# Fitting a minibinder to a translational repressor toxin

A surface that mixes hydrocarbon with charge poses a chemical problem: a binder must cover the nonpolar atoms without leaving the polar ones cut off from both water and partners. The target here, the cytotoxic translational repressor of a toxin-antitoxin stability system from Cyanophyceae, spreads such a surface across its strands, a helix and several loops. The structures and binding outcomes that follow all come from computation, not measurement.

Target sequence: MLAVNREVRYAKSFLIDLKNLEPAAYQRVYNFVFIEFADKSPLHCLPELRQLDSDGIFHRFTLDNYLIGIEIRGQIVKFLRVVPMPDV

Starting minibinder, 63 residues: DSSEIIFKFYFNFLRPKGYTNQYSLKLIKEQVKKLEKMGFPKEFIKGARRHVKIKAKELGVKV

Co-folded model of the target and the binder:
Amino acid sequence: MLAVNREVRYAKSFLIDLKNLEPAAYQRVYNFVFIEFADKSPLHCLPELRQLDSDGIFHRFTLDNYLIGIEIRGQIVKFLRVVPMPDV
Amino acid sequence: DSSEIIFKFYFNFLRPKGYTNQYSLKLIKEQVKKLEKMGFPKEFIKGARRHVKIKAKELGVKV
Repeated sequence: MLAVNREVRYAKSFLIDLKNLEPAAYQRVYNFVFIEFADKSPLHCLPELRQLDSDGIFHRFTLDNYLIGIEIRGQIVKFLRVVPMPDV
Repeated sequence: DSSEIIFKFYFNFLRPKGYTNQYSLKLIKEQVKKLEKMGFPKEFIKGARRHVKIKAKELGVKV
């Protein structure tokens, strides 16, 4: 019936974080976010997606050894930050 | 402030692993040092350190 049309946005902080990653990590995160995810935005395919707040607005997921934060408001998905996982 | 969100990323990531609050905050403090060495902006690093201290005070632990 209705197609799910998500608008993907990117915070300045996310773009800055990307530039601070190692080149291989930059390339992988870029391909996932700007190429794979931007096409259909399938939230259920985000690896290890977890809610961060009680209101269900802020989430985080993992990609390889990186944590990626997103804000979901209606049909808008905004990428907020990307940081390496802690060494544990 | 986006530094609060990053603190929540790490704290939320570490809690399911069974760490104590104190150990989790210690790991986050160490991770923030790593981000600083990687070149993350100073305002972000300062904010992340501030949130570690705020959470430590709330939980009554030292970091």

Each candidate is made from the incumbent, the best design so far, and compared with it. Mutations carry forward only when a candidate becomes the incumbent.

## The strand face and its borders

F9E, in the binder's first helix, gives a far poorer predicted binder. F9 rests against target L52, R60, L67, I68 and G69, whereas the glutamate variant has no reliable pose. Burying a carboxylate among the leucines probably costs more than the nearby arginine can repay.

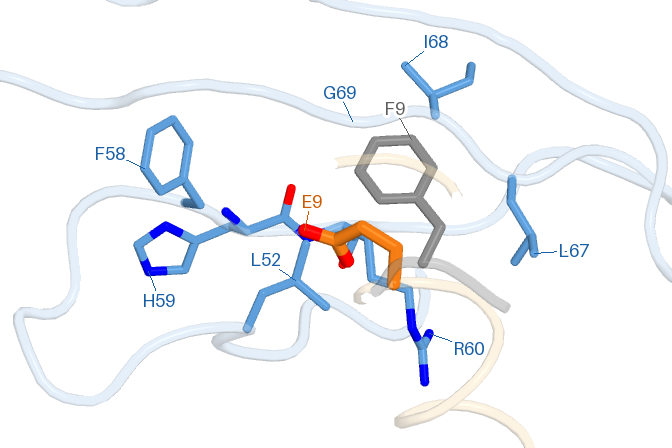
F9E laid onto the incumbent's pose, with the old side chain gray, the new one orange and target residues, including L52, R60 and L67, blue. Only one of the repeated predictions is pictured each time, with dashes for its possible hydrogen bonds; a bond that most other predictions lack is treated as absent in the text.

With N12Y in the first helix and F40K in a loop, the candidate is expected to be a far weaker binder. N12 touches target L52 and hydrogen-bonds to R60, while F40 covers target D17, N20 and V83. No dependable complex emerges, and the two mutations cannot be judged separately.

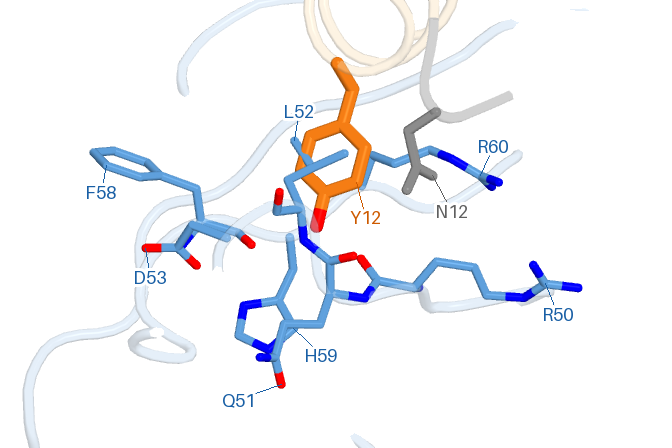
N12Y overlaid on the incumbent's pose near target L52 and R60.

L27W, in the second helix, yields a much poorer predicted binder. L27 only grazes target V88, so lost contact hardly explains why the pose becomes uncertain. The bulky indole may disturb the binder's own packing.

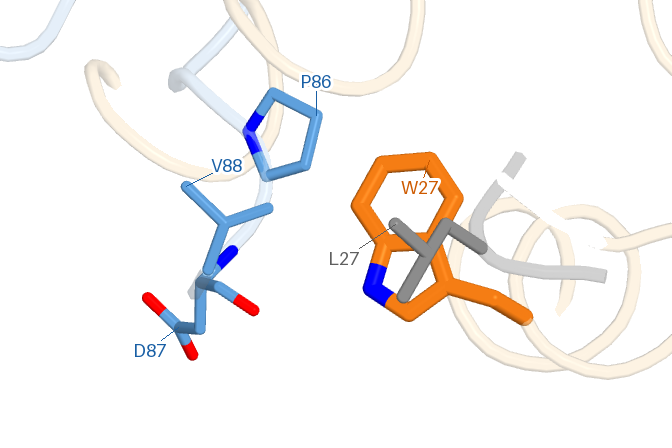
L27W superimposed on the incumbent's pose beside target P86, D87 and V88.

## The target helix and the adjoining strands

The loop mutation P41L makes a far better predicted binder, which becomes the incumbent. Both residues touch target I16, but other contacts change: binder F44 gains target S13, and binder I5 trades target F58 for R81. Hydrogen bonds from S2 to target R81 and from Q31 to the target M85 backbone disappear. Replacing rigid proline may let the nonpolar side chains settle more comfortably.

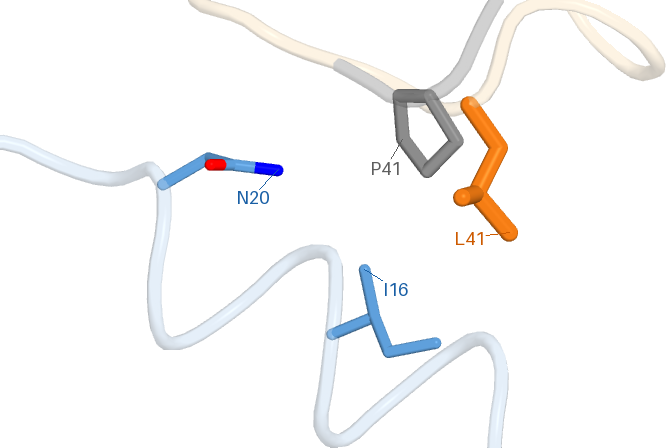
P41L beside target I16 and N20.

The F9Y candidate is expected to be a much weaker binder. Tyrosine keeps target L52, R60, L67 and G69 but loses I68 and R81, and binder F44 leaves target S13. The added hydroxyl makes no hydrogen bond to the target, suggesting a pocket ill suited to extra length or polarity.

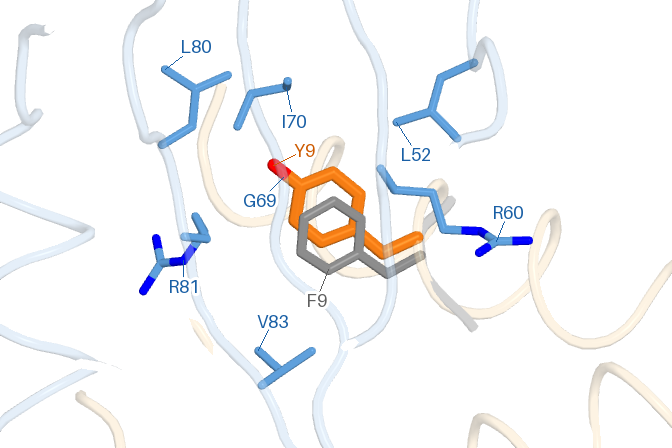
F9Y among target L52, R60, G69 and R81.

A far poorer predicted binder results from L35F in the second helix. Leucine sits against target V83 and P84; with phenylalanine, the binder cannot be placed with confidence. The space may be too tight for a ring.

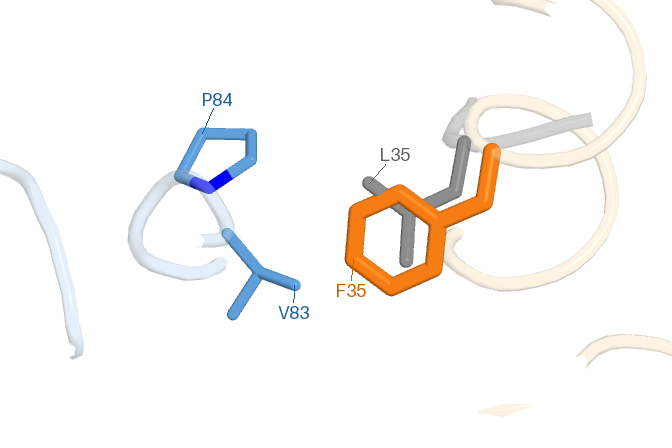
L35F next to target V83 and P84.

Pairing N12F with F40K also gives a far poorer predicted binder. In the incumbent, N12 meets target L52 and F40 meets target D17, N20 and V83; the candidate has no trustworthy pose. F40K is common to both paired candidates, which casts suspicion on lysine without isolating it.

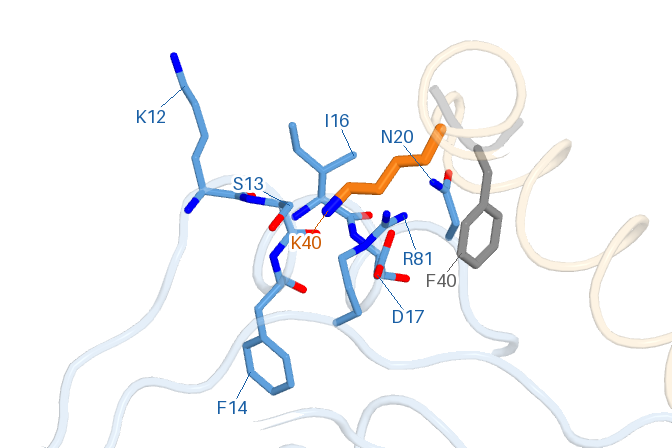
F40K laid onto the incumbent's pose near target I16, D17 and N20.

With Y10K in the first helix, the design is expected to be a far weaker binder. Y10 lays its ring against target L67, V83 and P86 and hydrogen-bonds to the P84 backbone. The lysine variant's placement is unresolved, plausibly because a flexible, charged chain cannot do both jobs.

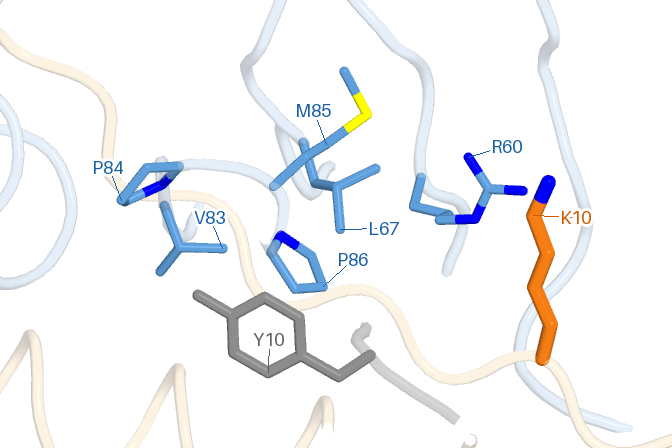
Y10K overlaid on the incumbent's pose among target L67, V83, P84 and P86.

L41S produces a poorer predicted binder. Serine gives up leucine's contact with target I16, while binder I5 and F44 lose target R81 and S13, respectively. Binder S2 regains its packing and hydrogen bond with target R81, apparently too little compensation for the packing lost.

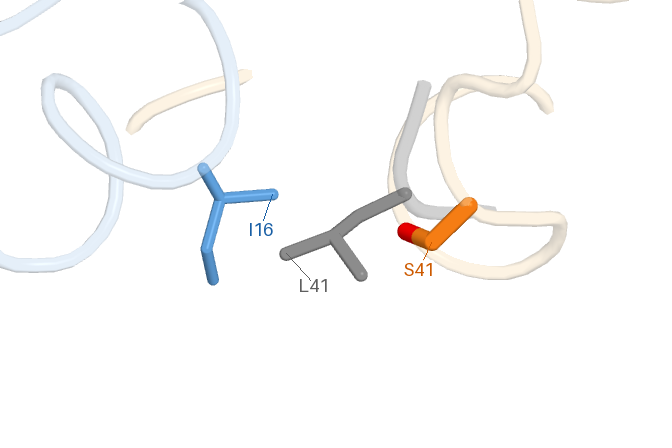
L41S opposite target I16.

## The arginine rim and the target's tail

Together, P16E in the first helix and Y19F in the following loop give a better predicted binder, and both carry forward. P16 has no stable target contact, whereas E16 lies along target R50 and forms salt bridges with R50 and R60. F19 keeps tyrosine's contact with target V88, and binder L14 gains target P86. Charge pairing is an attractive explanation, although neither mutation is tested alone.

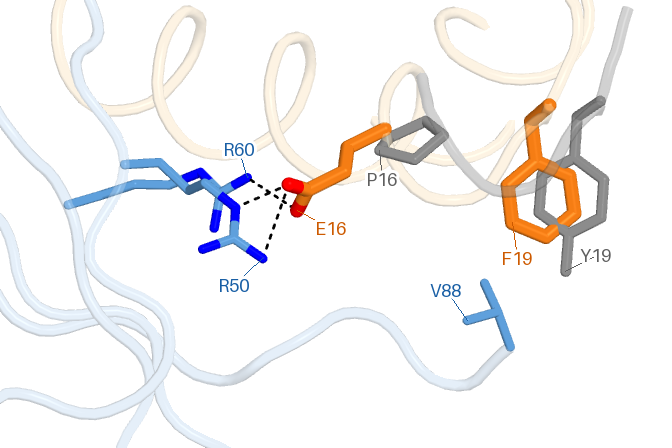
P16E and Y19F with target R50, R60 and V88.

Combining Q31F in the second helix with the loop mutation G39V is expected to make a much weaker binder. F31 lies against target P84, M85 and P86 but lacks glutamine's hydrogen bond to the P84 backbone. V39 loses glycine's faint touch on target N20. The pose shifts, breaking the salt bridge from K34 to target D87 and parting F40 and L41 from target D17 and I16. Either mutation could drive this movement.

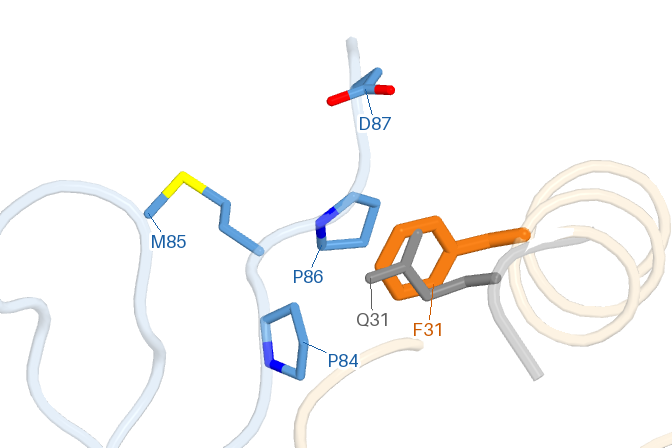
Q31F alongside target P84, M85, P86 and D87.

## Around target P84 and the strand pocket

F40W leaves predicted binding about the same, so the incumbent stays. Tryptophan retains target D17, N20 and V83, reaches P84 and adds a hydrogen bond to D17. That bond may merely replace one with water, illustrating why added contacts need not bring a gain.

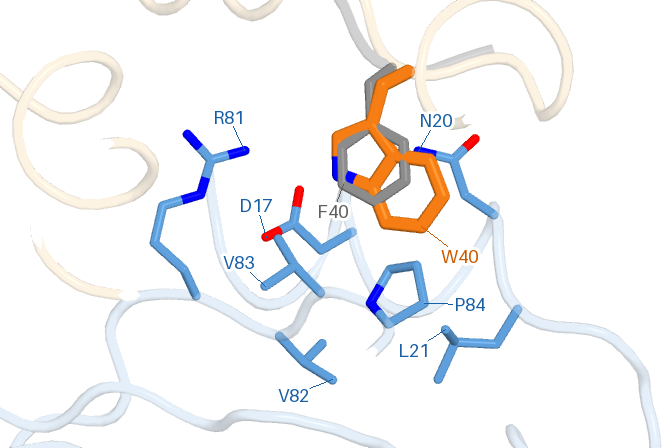
F40W among target D17, N20, V83 and P84.

The L35V candidate is a poorer predicted binder. Both side chains touch target P84, so the contacts do not explain the difference. Valine's shorter reach or lower helix propensity may matter.

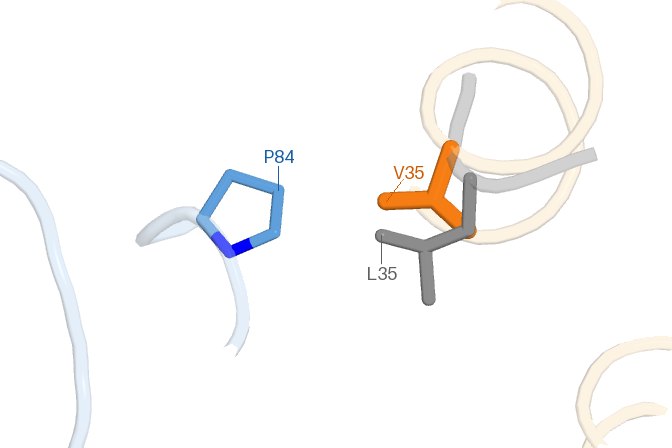
L35V against target P84.

F9M is expected to give a far stronger binder, and this candidate takes over as incumbent. Methionine keeps target R60, I68, G69 and R81 while exchanging L52 for L67. Elsewhere, binder L35 gains target V83 and binder F44 gains target I16. A flexible, nonpolar thioether may follow the pocket's shape better than a flat ring, letting the rest of the binder seat more closely.

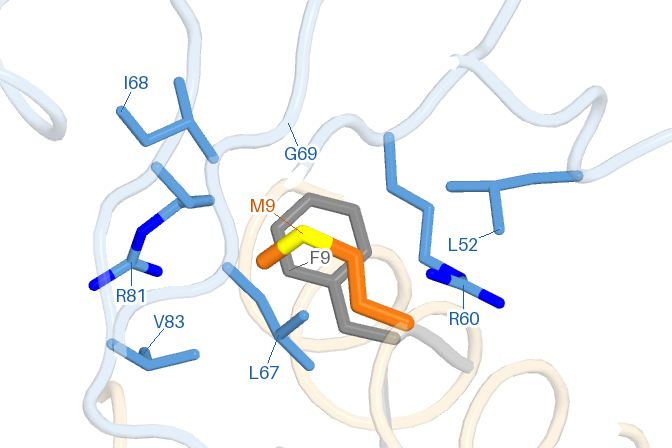
F9M among target L52, R60, L67, I68, G69 and R81.

## Polar contacts at the edges

With Q31A, the candidate is neither a better nor a poorer predicted binder, and it is not retained. Alanine still touches target P86 but drops the hydrogen bond to the P84 backbone. That bond therefore seems dispensable, and its loss alone is unlikely to explain the Q31F and G39V result.

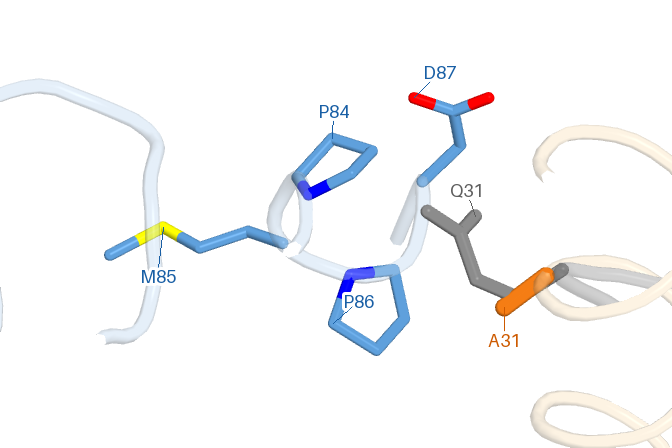
Q31A near target P84 and P86.

E16H makes a comparable predicted binder, leaving the incumbent in place. Histidine still lies along target R50, with a hydrogen bond to it replacing the salt bridges to R50 and R60. Binder M9 loses target R60, and binder F44 loses target I16. A negative charge appears unnecessary at this position.

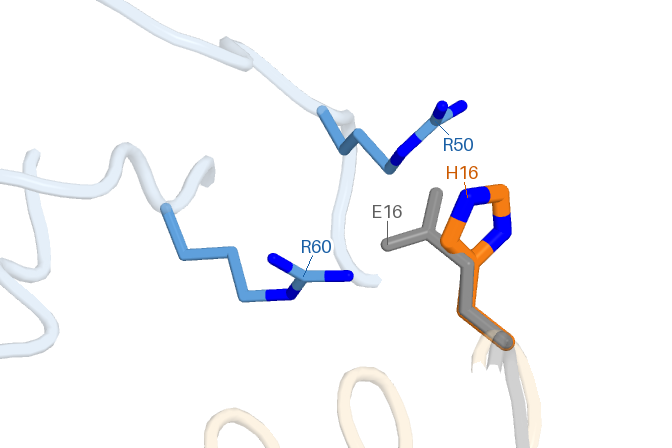
E16H facing target R50 and R60.

## Nonpolar packing across the site

Tried on the current incumbent, L35F is expected to give a weaker binder. The ring keeps target P84 but loses V83. Binder Q31 gains a hydrogen bond to the target D87 backbone, while target R81 loses its hydrogen bonds with binder S2 and its contact with binder M9. The penalty is milder than before, but leucine's shape again seems the better fit.

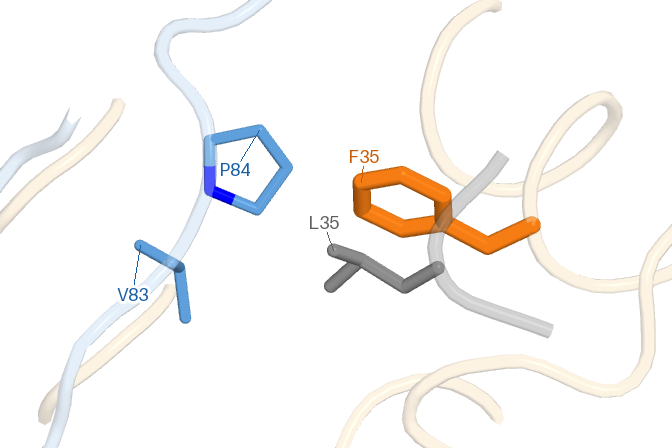
L35F beside target V83 and P84.

M38S in the second helix, joined by F44L in the third, gives a far poorer predicted binder. M38 covers target P84, whereas serine only brushes target N20. L44 holds target R81 but misses S13 and I16, which phenylalanine reaches. Binder M9 also loses target R60 and R81, and binder S2 loses its backbone hydrogen bond to R81. Shrinking both side chains probably leaves gaps, though the share of each is unknown.

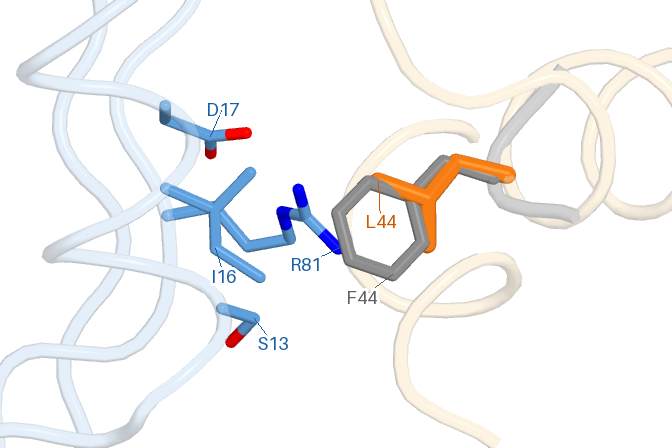
F44L near target S13, I16 and R81.

The F13L candidate, altered in the first helix, is expected to be about as strong a binder as the incumbent, which remains. Leucine preserves the contacts with target R60, L67, M85 and P86. Binder K17 gains target V88, while binder M9 loses target R81. Nonpolar bulk seems sufficient here without aromaticity.

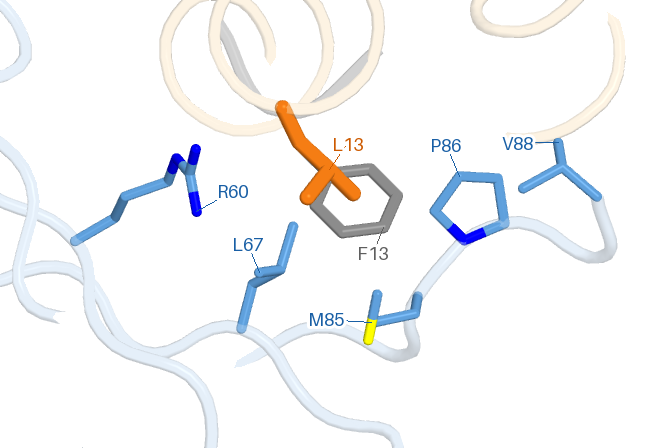
F13L among target R60, L67, M85 and P86.

## The interface as a whole

The best design overall carries F9M, P16E, Y19F and P41L. It is a far better predicted binder than the start, with a confidently modelled interface.

Final sequence: DSSEIIFKMYFNFLREKGFTNQYSLKLIKEQVKKLEKMGFLKEFIKGARRHVKIKAKELGVKV

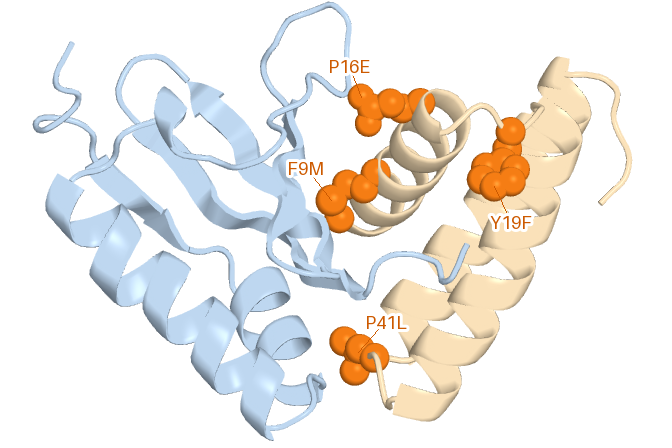
The final complex, with the target pale blue, the binder pale orange and the side chains that differ from the start as orange spheres.

The predictions favor a nonpolar first-helix face against the target's strands: flexible methionine at binder position 9, tyrosine at 10 for packing and a backbone hydrogen bond, and phenylalanine or leucine at 13. Around target P84 and the target helix, they favor binder L35, an aromatic residue at 40, and M38 and F44 kept together. Leucine is preferred at 41, perhaps indirectly, since it has no steady target contact in the final complex.

The edges are more permissive. Binder position 16 accepts glutamate or histidine opposite target R50, and position 31 accepts glutamine or alanine. The predictions disfavor glutamate or tyrosine at 9, lysine at 10, tryptophan at 27, valine or phenylalanine at 35, and proline or serine at 41. They also count against an aromatic at 12 with lysine at 40, and Q31F with G39V, although those mutations are judged only as pairs.